Researcher: What is the target, and which part of it does the binder face?

Modeller: It is a DinB family protein from Chitinophaga, and the chain used here may be one domain of it. The binder is a 76-residue minibinder with three helices. Every structure and every outcome we discuss is a model's prediction; none comes from an experiment.

Researcher: These are the two sequences we start from.

Target: MEADIRIAADSAISEMAGLLASCSQQQANQVPFAGSWTAAQVAEHIRMSVGGCVELLQGGAKPTTDRAPDAKVEDVKVFLNFDIKMQSPDFILPEDKEYDKDALVKEMENIRRGLNGALGGKDLTETLTDFDFPFLGQMTRLEVLHFATYHTLRHSHQLKKIIKTLRGVEV

Starting binder: MNFSEKKIDELLKKLEERAEKILSQGGLDEEEKETALRDFREFLGRKPFDRPVIVMLAFLMLDYIEVYVEYKKEKK

Researcher: What does the site look like?

Modeller: It is largely greasy, with polar spots. Target helices supply His45, Met48, Gly52, Phe79, Phe147, His151 and His155, while loops add Ile84, Met86, Ile92, Leu93 and the stretch from Asp130 to Leu136. The binder's third helix, roughly Val53 to Tyr71, covers most of this. Its first two helices and the loops reach the edges. This starting binder is our first reference.

Researcher: The first step pairs p.Leu23Met+p.Met61Leu, on helices 1 and 3. Does that hurt the binder's binding?

Modeller: No, predicted binding is essentially unchanged, and the reference stays. Binder Leu23 touches target Phe135, and Met23 loses that steady contact. Binder Met61 lies against target Phe131 and Pro134; Leu61 keeps Pro134 and trades Phe131 for Phe133. Leucine and methionine are both nonpolar and similar in size, which probably explains the small effect.

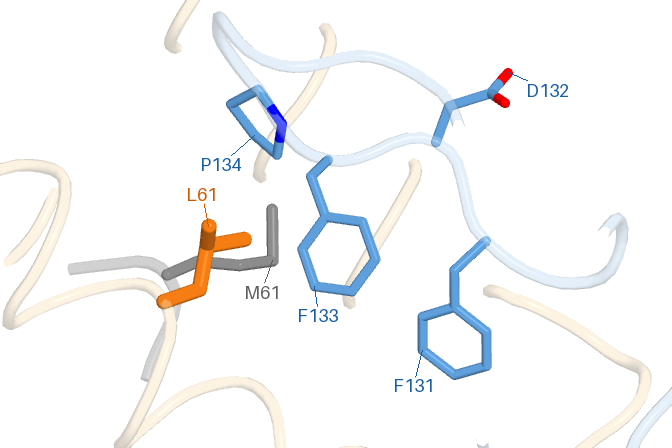
Close-up of p.Met61Leu, with the old side chain in gray, the new one in orange and target residues Phe131, Asp132, Phe133 and Pro134 in blue. Throughout, dashed lines are the polar contacts of just the one model drawn; the text goes by what most predictions agree on, which may be fewer bonds.

Researcher: Next is p.Phe49Trp+p.Val67Lys, in the loop before helix 3 and on helix 3 itself. Is the variant a stronger binder than the reference, or a weaker one?

Modeller: A much weaker one, by prediction, so the reference is kept. Binder Val67 sits among target Val78, Phe79, Ile84, Met86 and Arg154. Lys67 loses Ile84 and Met86, and its positive charge lies close to Arg154, also positive. That clash of charge in a greasy pocket is a likely cause. Trp49 still touches target Asp130 but exchanges Leu56 for Glu55, and its share of the loss can't be separated.

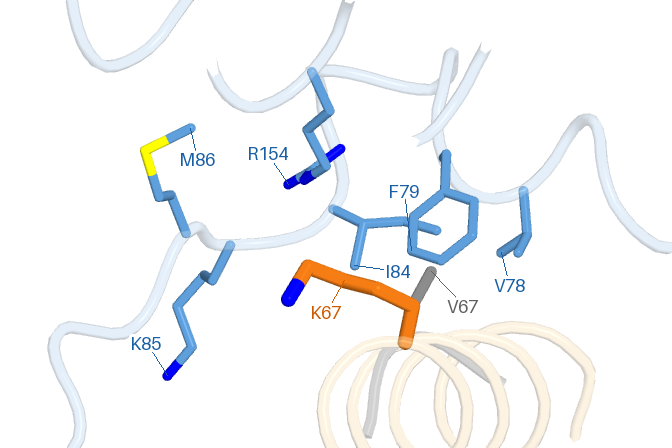
Close-up of p.Val67Lys with target residues Val78, Phe79, Ile84, Lys85, Met86 and Arg154.

Researcher: Now p.Ala36Asp+p.Met61Phe, on helices 2 and 3. Would this step impair recognition of the target?

Modeller: Yes, recognition is predicted to be impaired, and the reference doesn't move. Both Ala36 and Asp36 touch target Phe135, but a charged side chain is probably a poorer partner for that aromatic ring. Phe61 gives up target Phe131 and Pro134 for Phe133. Elsewhere, binder Arg46 loses its hydrogen bond to the backbone of target Asp130. Which swap does the harm remains open.

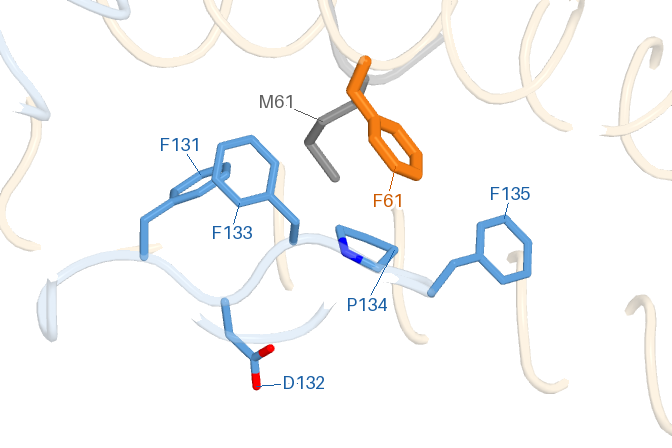
Close-up of p.Met61Phe with target residues Phe131, Asp132, Phe133, Pro134 and Phe135.

Researcher: Position 36 comes up again in p.Ala36Gly+p.Leu60Ile, the latter in the middle of helix 3. Does this pair hurt binding?

Modeller: No, it helps: predicted binding improves, and this variant becomes the reference. Binder Leu60 contacts target Phe147 and His151; Ile60 keeps both and adds Ser49 and Cys53. The fuller contact of a branched, nonpolar side chain may contribute. Gly36 has almost no contact left with target Phe135, so any benefit from that swap isn't visible in the contacts.

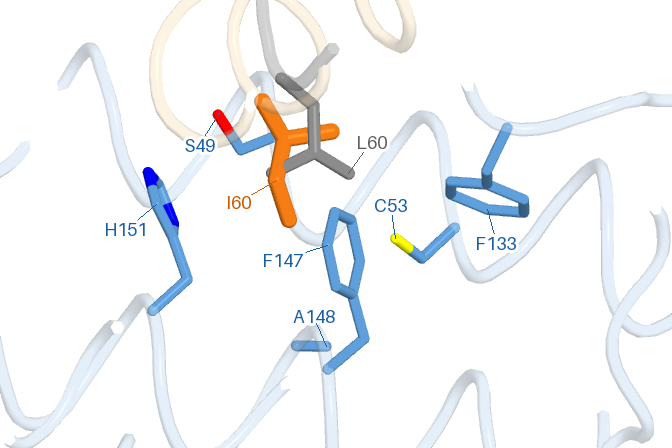
Close-up of p.Leu60Ile with target residues Ser49, Cys53, Phe133, Phe147, Ala148 and His151.

Researcher: On that new reference, the step is p.Pro48Glu+p.Tyr64His, in the loop and on helix 3. Stronger or weaker?

Modeller: Weaker, according to the prediction, so the reference holds. Pro48 hardly meets target Asp130, whereas Glu48 rests against it, negative beside negative. Binder Tyr64 touches target Val78, Phe79, Leu136 and Phe147; His64 keeps all but Val78. Like charges at position 48 and a smaller, more polar ring at 64 could each cost something, and the pair doesn't tell us how much.

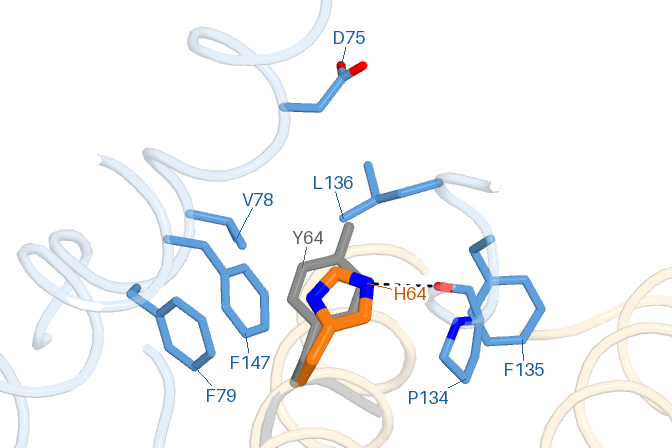
Close-up of p.Tyr64His with target residues Asp75, Val78, Phe79, Pro134, Phe135, Leu136 and Phe147.

Researcher: Tyr64 changes again in p.Phe59Tyr+p.Tyr64Gln, both on helix 3. Would this impair recognition?

Modeller: Yes, and severely, by the model's estimate; the reference stays. Gln64 loses all four of Tyr64's target contacts and instead meets Pro134, with a hydrogen bond to its backbone. Replacing an aromatic ring with a polar chain in a greasy pocket is a plausible reason. Tyr59 keeps target His45 and Met48 and gains a hydrogen bond to the backbone of Ile92, yet that doesn't rescue the pair.

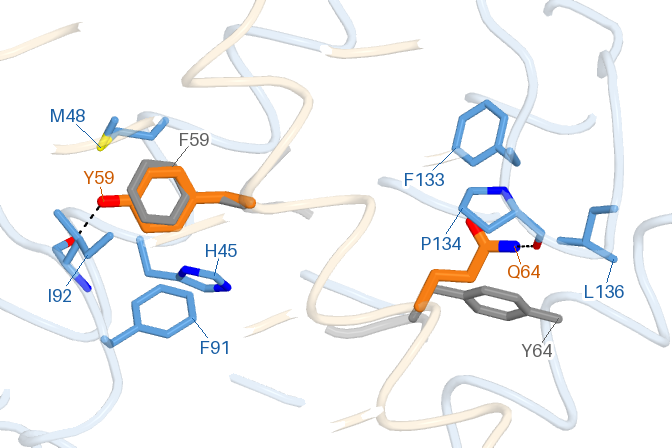
Close-up of p.Phe59Tyr+p.Tyr64Gln with target residues His45, Met48, Phe91, Ile92, Phe133, Pro134 and Leu136.

Researcher: The next step is p.Ile60Gly+p.Val67Trp, again both on helix 3. Does it hurt the binder's binding?

Modeller: Yes, binding is predicted to suffer, and the reference is unchanged. Gly60 has no side chain to fill the space by target Ser49, Cys53, Phe147 and His151, so its contacts nearly vanish. Trp67 keeps target Val78 and Ile84 and hydrogen-bonds to the backbone of Val78, but loses Phe79, Met86 and Arg154. Lost packing at 60 and excess bulk at 67 are both reasonable suspects.

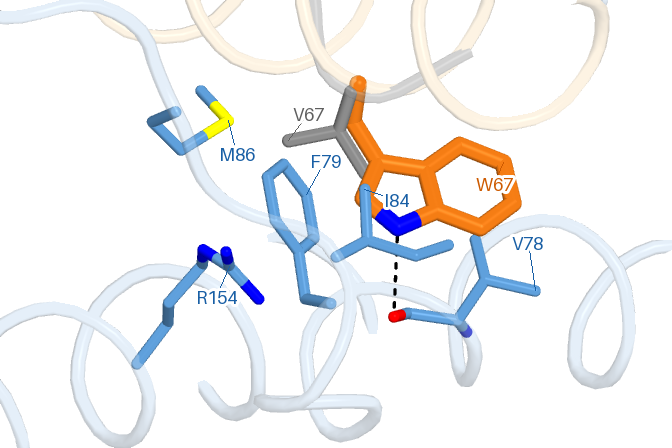
Close-up of p.Val67Trp with target residues Val78, Phe79, Ile84, Met86 and Arg154.

Researcher: Then p.Lys14Tyr+p.Leu57Phe, on helices 1 and 3. Which is it, a stronger binder than the reference or a weaker one?

Modeller: Neither; the two are predicted to bind about equally, and the reference remains. Lys14 touches target Ile92. Tyr14 keeps that and adds contact and hydrogen bonds with Asp90. Phe57 keeps target Cys53 and Leu56, drops Gly52 and Phe131, and picks up Phe133 and Phe147. Gains and losses may simply offset each other.

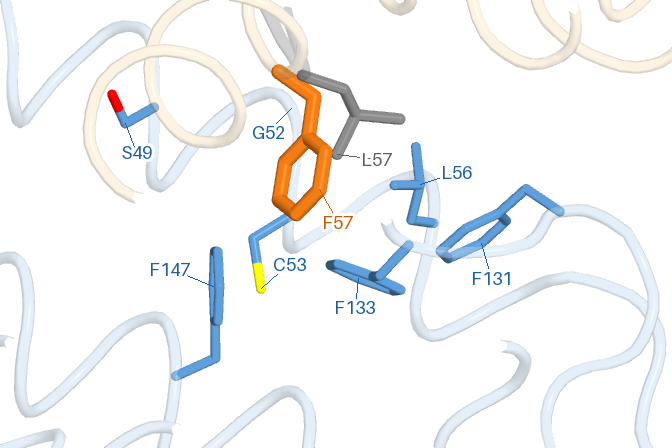
Close-up of p.Leu57Phe with target residues Ser49, Gly52, Cys53, Leu56, Phe131, Phe133 and Phe147.

Researcher: Two swaps on helix 1 follow, p.Leu11Val+p.Lys21Glu. Is recognition impaired?

Modeller: It is, in the prediction, so the reference carries on. Leu11 touches target Pro94, and the shorter Val11 has no steady contact. Lys21 only grazes target Asp90, and Glu21 has no lasting contact either. Turning a positive charge negative near an aspartate is probably unhelpful, but these are small changes at the edge and explain the result only in part.

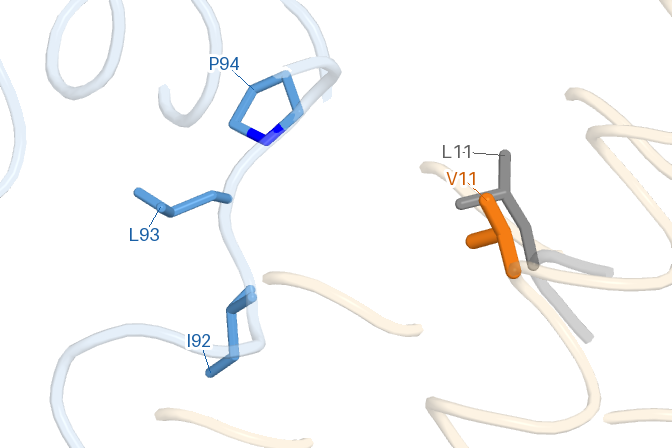
Close-up of p.Leu11Val with target residues Ile92, Leu93 and Pro94.

Researcher: What about p.Lys14Ile+p.Asp63His, on helices 1 and 3? Does this step hurt binding?

Modeller: Yes, predicted binding gets worse, and the reference is retained. Binder Asp63 hydrogen-bonds to target His45, His151 and His155. His63 keeps the bonds to His151 and His155 but loses the one to His45, along with contact to Met86. An acidic side chain probably suits a cluster of histidines better than another histidine does. Ile14 exchanges target Ile92 for Phe91, and its effect isn't isolated.

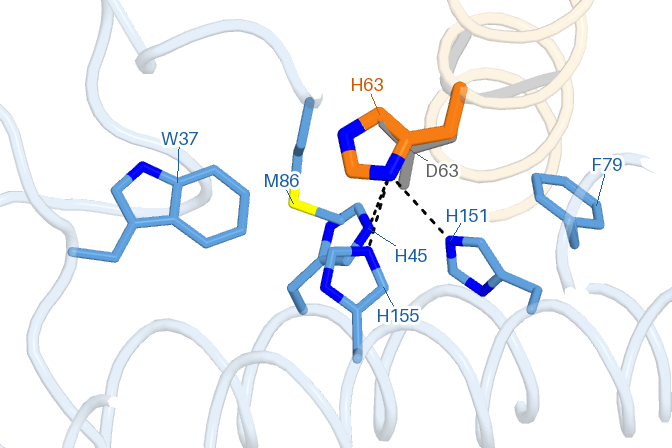
Close-up of p.Asp63His with target residues Trp37, His45, Phe79, Met86, His151 and His155.

Researcher: Back to helix 1 for p.Leu11Ile+p.Arg18Lys. Stronger or weaker than the reference?

Modeller: Equivalent, as far as the prediction can tell, so nothing is carried forward. Ile11 moves from target Pro94 to Ile92 and Leu93. Arg18 hydrogen-bonds to target Ser88 and touches Ile92; Lys18 forms a salt bridge with Asp90 and touches Phe91. Both swaps preserve the character of the side chain, greasy at 11 and positive at 18, which fits the flat outcome.

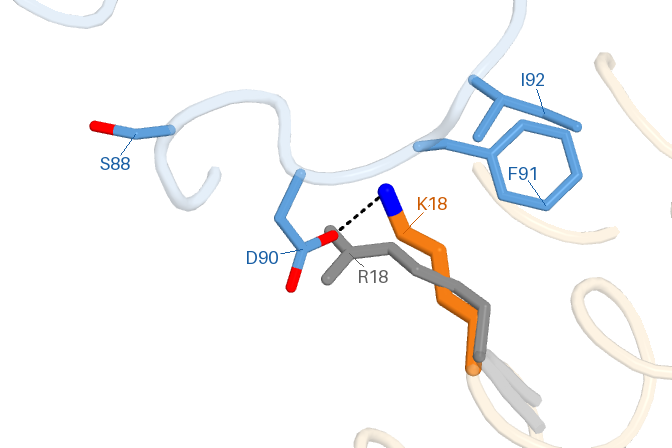
Close-up of p.Arg18Lys with target residues Ser88, Asp90, Phe91 and Ile92.

Researcher: Now p.Arg46Ser+p.Glu66Lys, in the loop and on helix 3. Would it impair recognition of the target?

Modeller: No, recognition is predicted to hold steady, and the reference stays put. That is surprising from the contacts. Arg46 gives up a salt bridge with target Asp132 and a hydrogen bond to the backbone of Asp130, and Ser46 scarcely reaches the loop. Lys66 keeps target Met86 but loses the hydrogen bond to the backbone of Gln87. The contacts don't show what compensates.

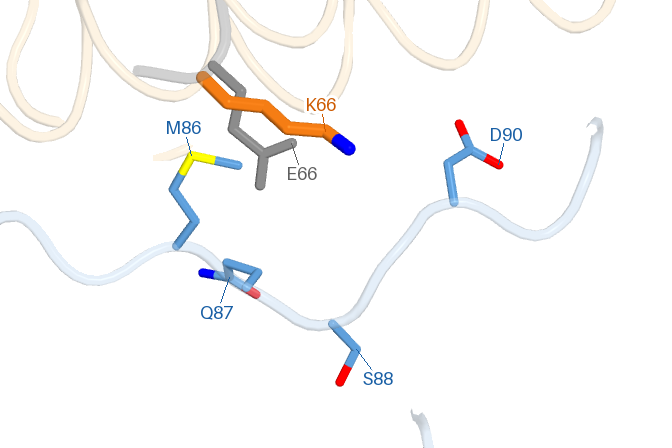
Close-up of p.Glu66Lys with target residues Met86, Gln87, Ser88 and Asp90.

Researcher: The following step is p.Met56Lys+p.Phe59Leu, near the start of helix 3. Does it hurt binding?

Modeller: No, it helps. Predicted binding improves, and this variant is the new reference. Lys56 still touches target Met48 and Gly52, without Gly51. Leu59 keeps target Met48 and gains Leu93, but loses His45, Ile92 and Pro94. With fewer contacts overall at these two positions, the contacts don't explain the improvement, and neither swap can claim it alone.

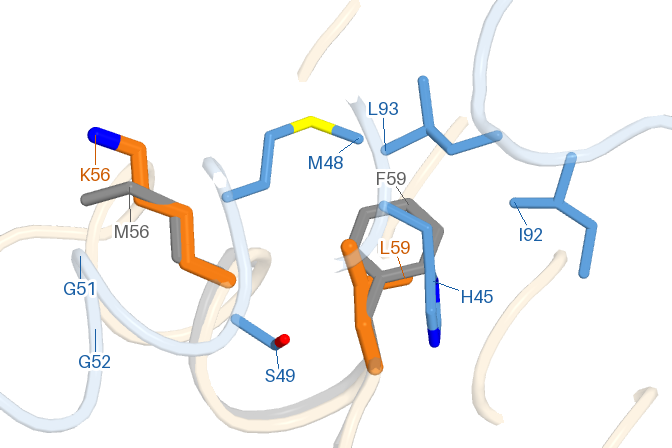
Close-up of p.Met56Lys+p.Phe59Leu with target residues His45, Met48, Ser49, Gly51, Gly52, Ile92 and Leu93.

Researcher: From there, p.Met1Ser+p.Phe40Val, at the first residue and on helix 2. A stronger binder or a weaker one?

Modeller: A stronger one, by prediction, and it takes over as the reference. Ser1 loses Met1's contact with target Met48. Val40 still touches target Pro134, as Phe40 does, so a smaller nonpolar side chain seems sufficient there. Nothing in the contacts accounts for the gain itself.

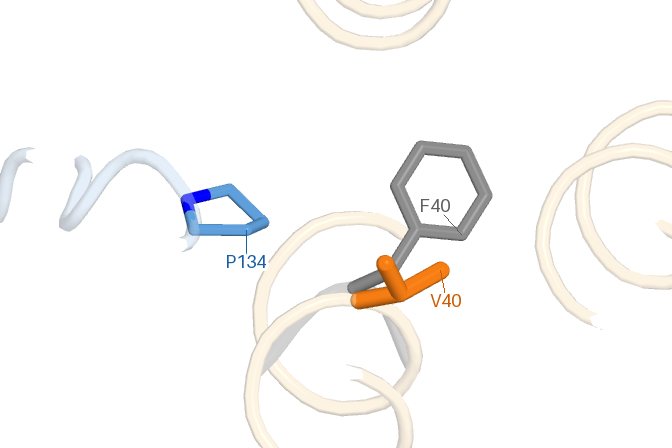
Close-up of p.Phe40Val with target residue Pro134.

Researcher: Arg18 is tried again in p.Arg18Lys+p.Gly27Thr, the second swap being in a loop. Is recognition impaired?

Modeller: No, it is predicted to stay level, and the reference is kept. Arg18 touches target Pro89, while Lys18 touches Ile92. Position 27 has no steady target contact with either residue. A positive side chain is kept at 18, and a residue away from the target would be expected to matter little to direct contact.

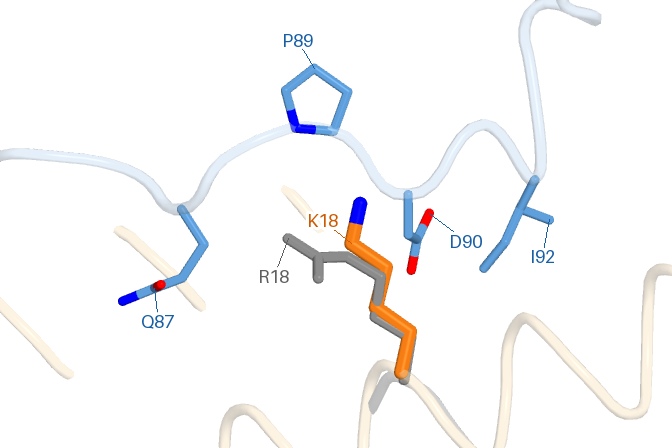
Close-up of p.Arg18Lys with target residues Gln87, Pro89, Asp90 and Ile92.

Researcher: And p.Phe43Tyr+p.Asp63Thr, on helices 2 and 3: does it hurt the binder's binding?

Modeller: Yes, binding is predicted to weaken, so the reference survives. Thr63 still touches target Phe79, Met86 and His151 but makes none of Asp63's hydrogen bonds to His45, His151 and His155. Losing the acid beside those histidines is a likely cost. Tyr43 gains a hydrogen bond to the backbone of target Asp130 but drops Phe133, and binder Arg46 lets go of the same loop. The two effects remain tangled.

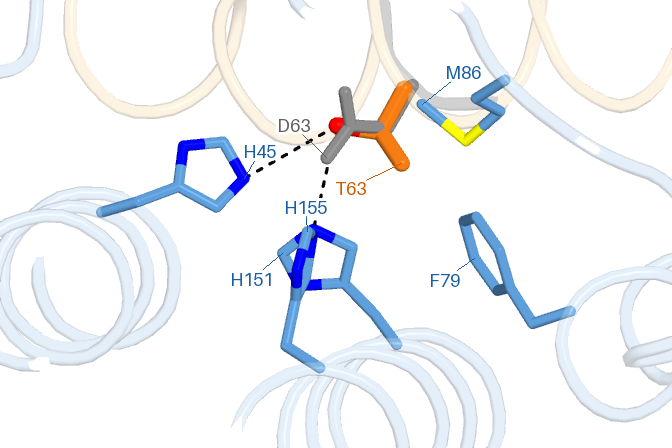
Close-up of p.Asp63Thr with target residues His45, Phe79, Met86, His151 and His155.

Researcher: That was the last step. Which design is best overall?

Modeller: The one from the p.Met1Ser+p.Phe40Val step, which also carries p.Ala36Gly+p.Leu60Ile and p.Met56Lys+p.Phe59Leu. It is predicted to bind far better than the starting binder, and its modelled interface is confident. Whether it binds in reality is unknown.

Final binder: SNFSEKKIDELLKKLEERAEKILSQGGLDEEEKETGLRDVREFLGRKPFDRPVIVKLALIMLDYIEVYVEYKKEKK

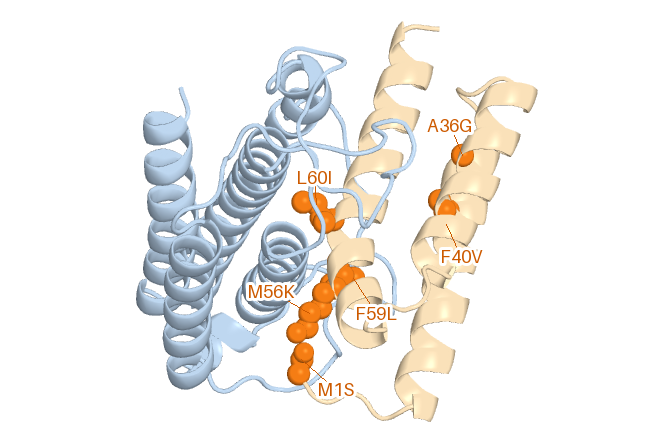
The whole final complex, with the target in pale blue, the binder in pale orange and the side chains that differ from the start as orange spheres.

Researcher: So what does this target want from a binder?

Modeller: The predictions favor a mostly nonpolar third helix with one well-placed acid. At binder position 60, keep a branched nonpolar side chain such as isoleucine; the pair containing glycine there does worse. At 67, keep a compact nonpolar residue like valine, since the pairs with lysine or tryptophan both lose. At 64, keep tyrosine against target Val78, Phe79, Leu136 and Phe147. At 63, keep aspartate facing the target's histidines. All of these losses come from paired swaps, so the blame stays provisional.

Researcher: And around that core?

Modeller: Leucine at 59, lysine at 56 and valine at 40 all sit in improved designs, though no swap is proven alone. Position 61 accepts leucine or methionine, while phenylalanine appears in a losing pair. Near target Phe135, glycine at 36 is in a winning pair and aspartate in a losing one. Position 18 tolerates arginine or lysine. Avoid adding negative charge near target Asp130 or Asp90, positive charge near Arg154, or polar side chains in the greasy pocket. And don't judge by contacts alone: some predicted gains come with fewer of them.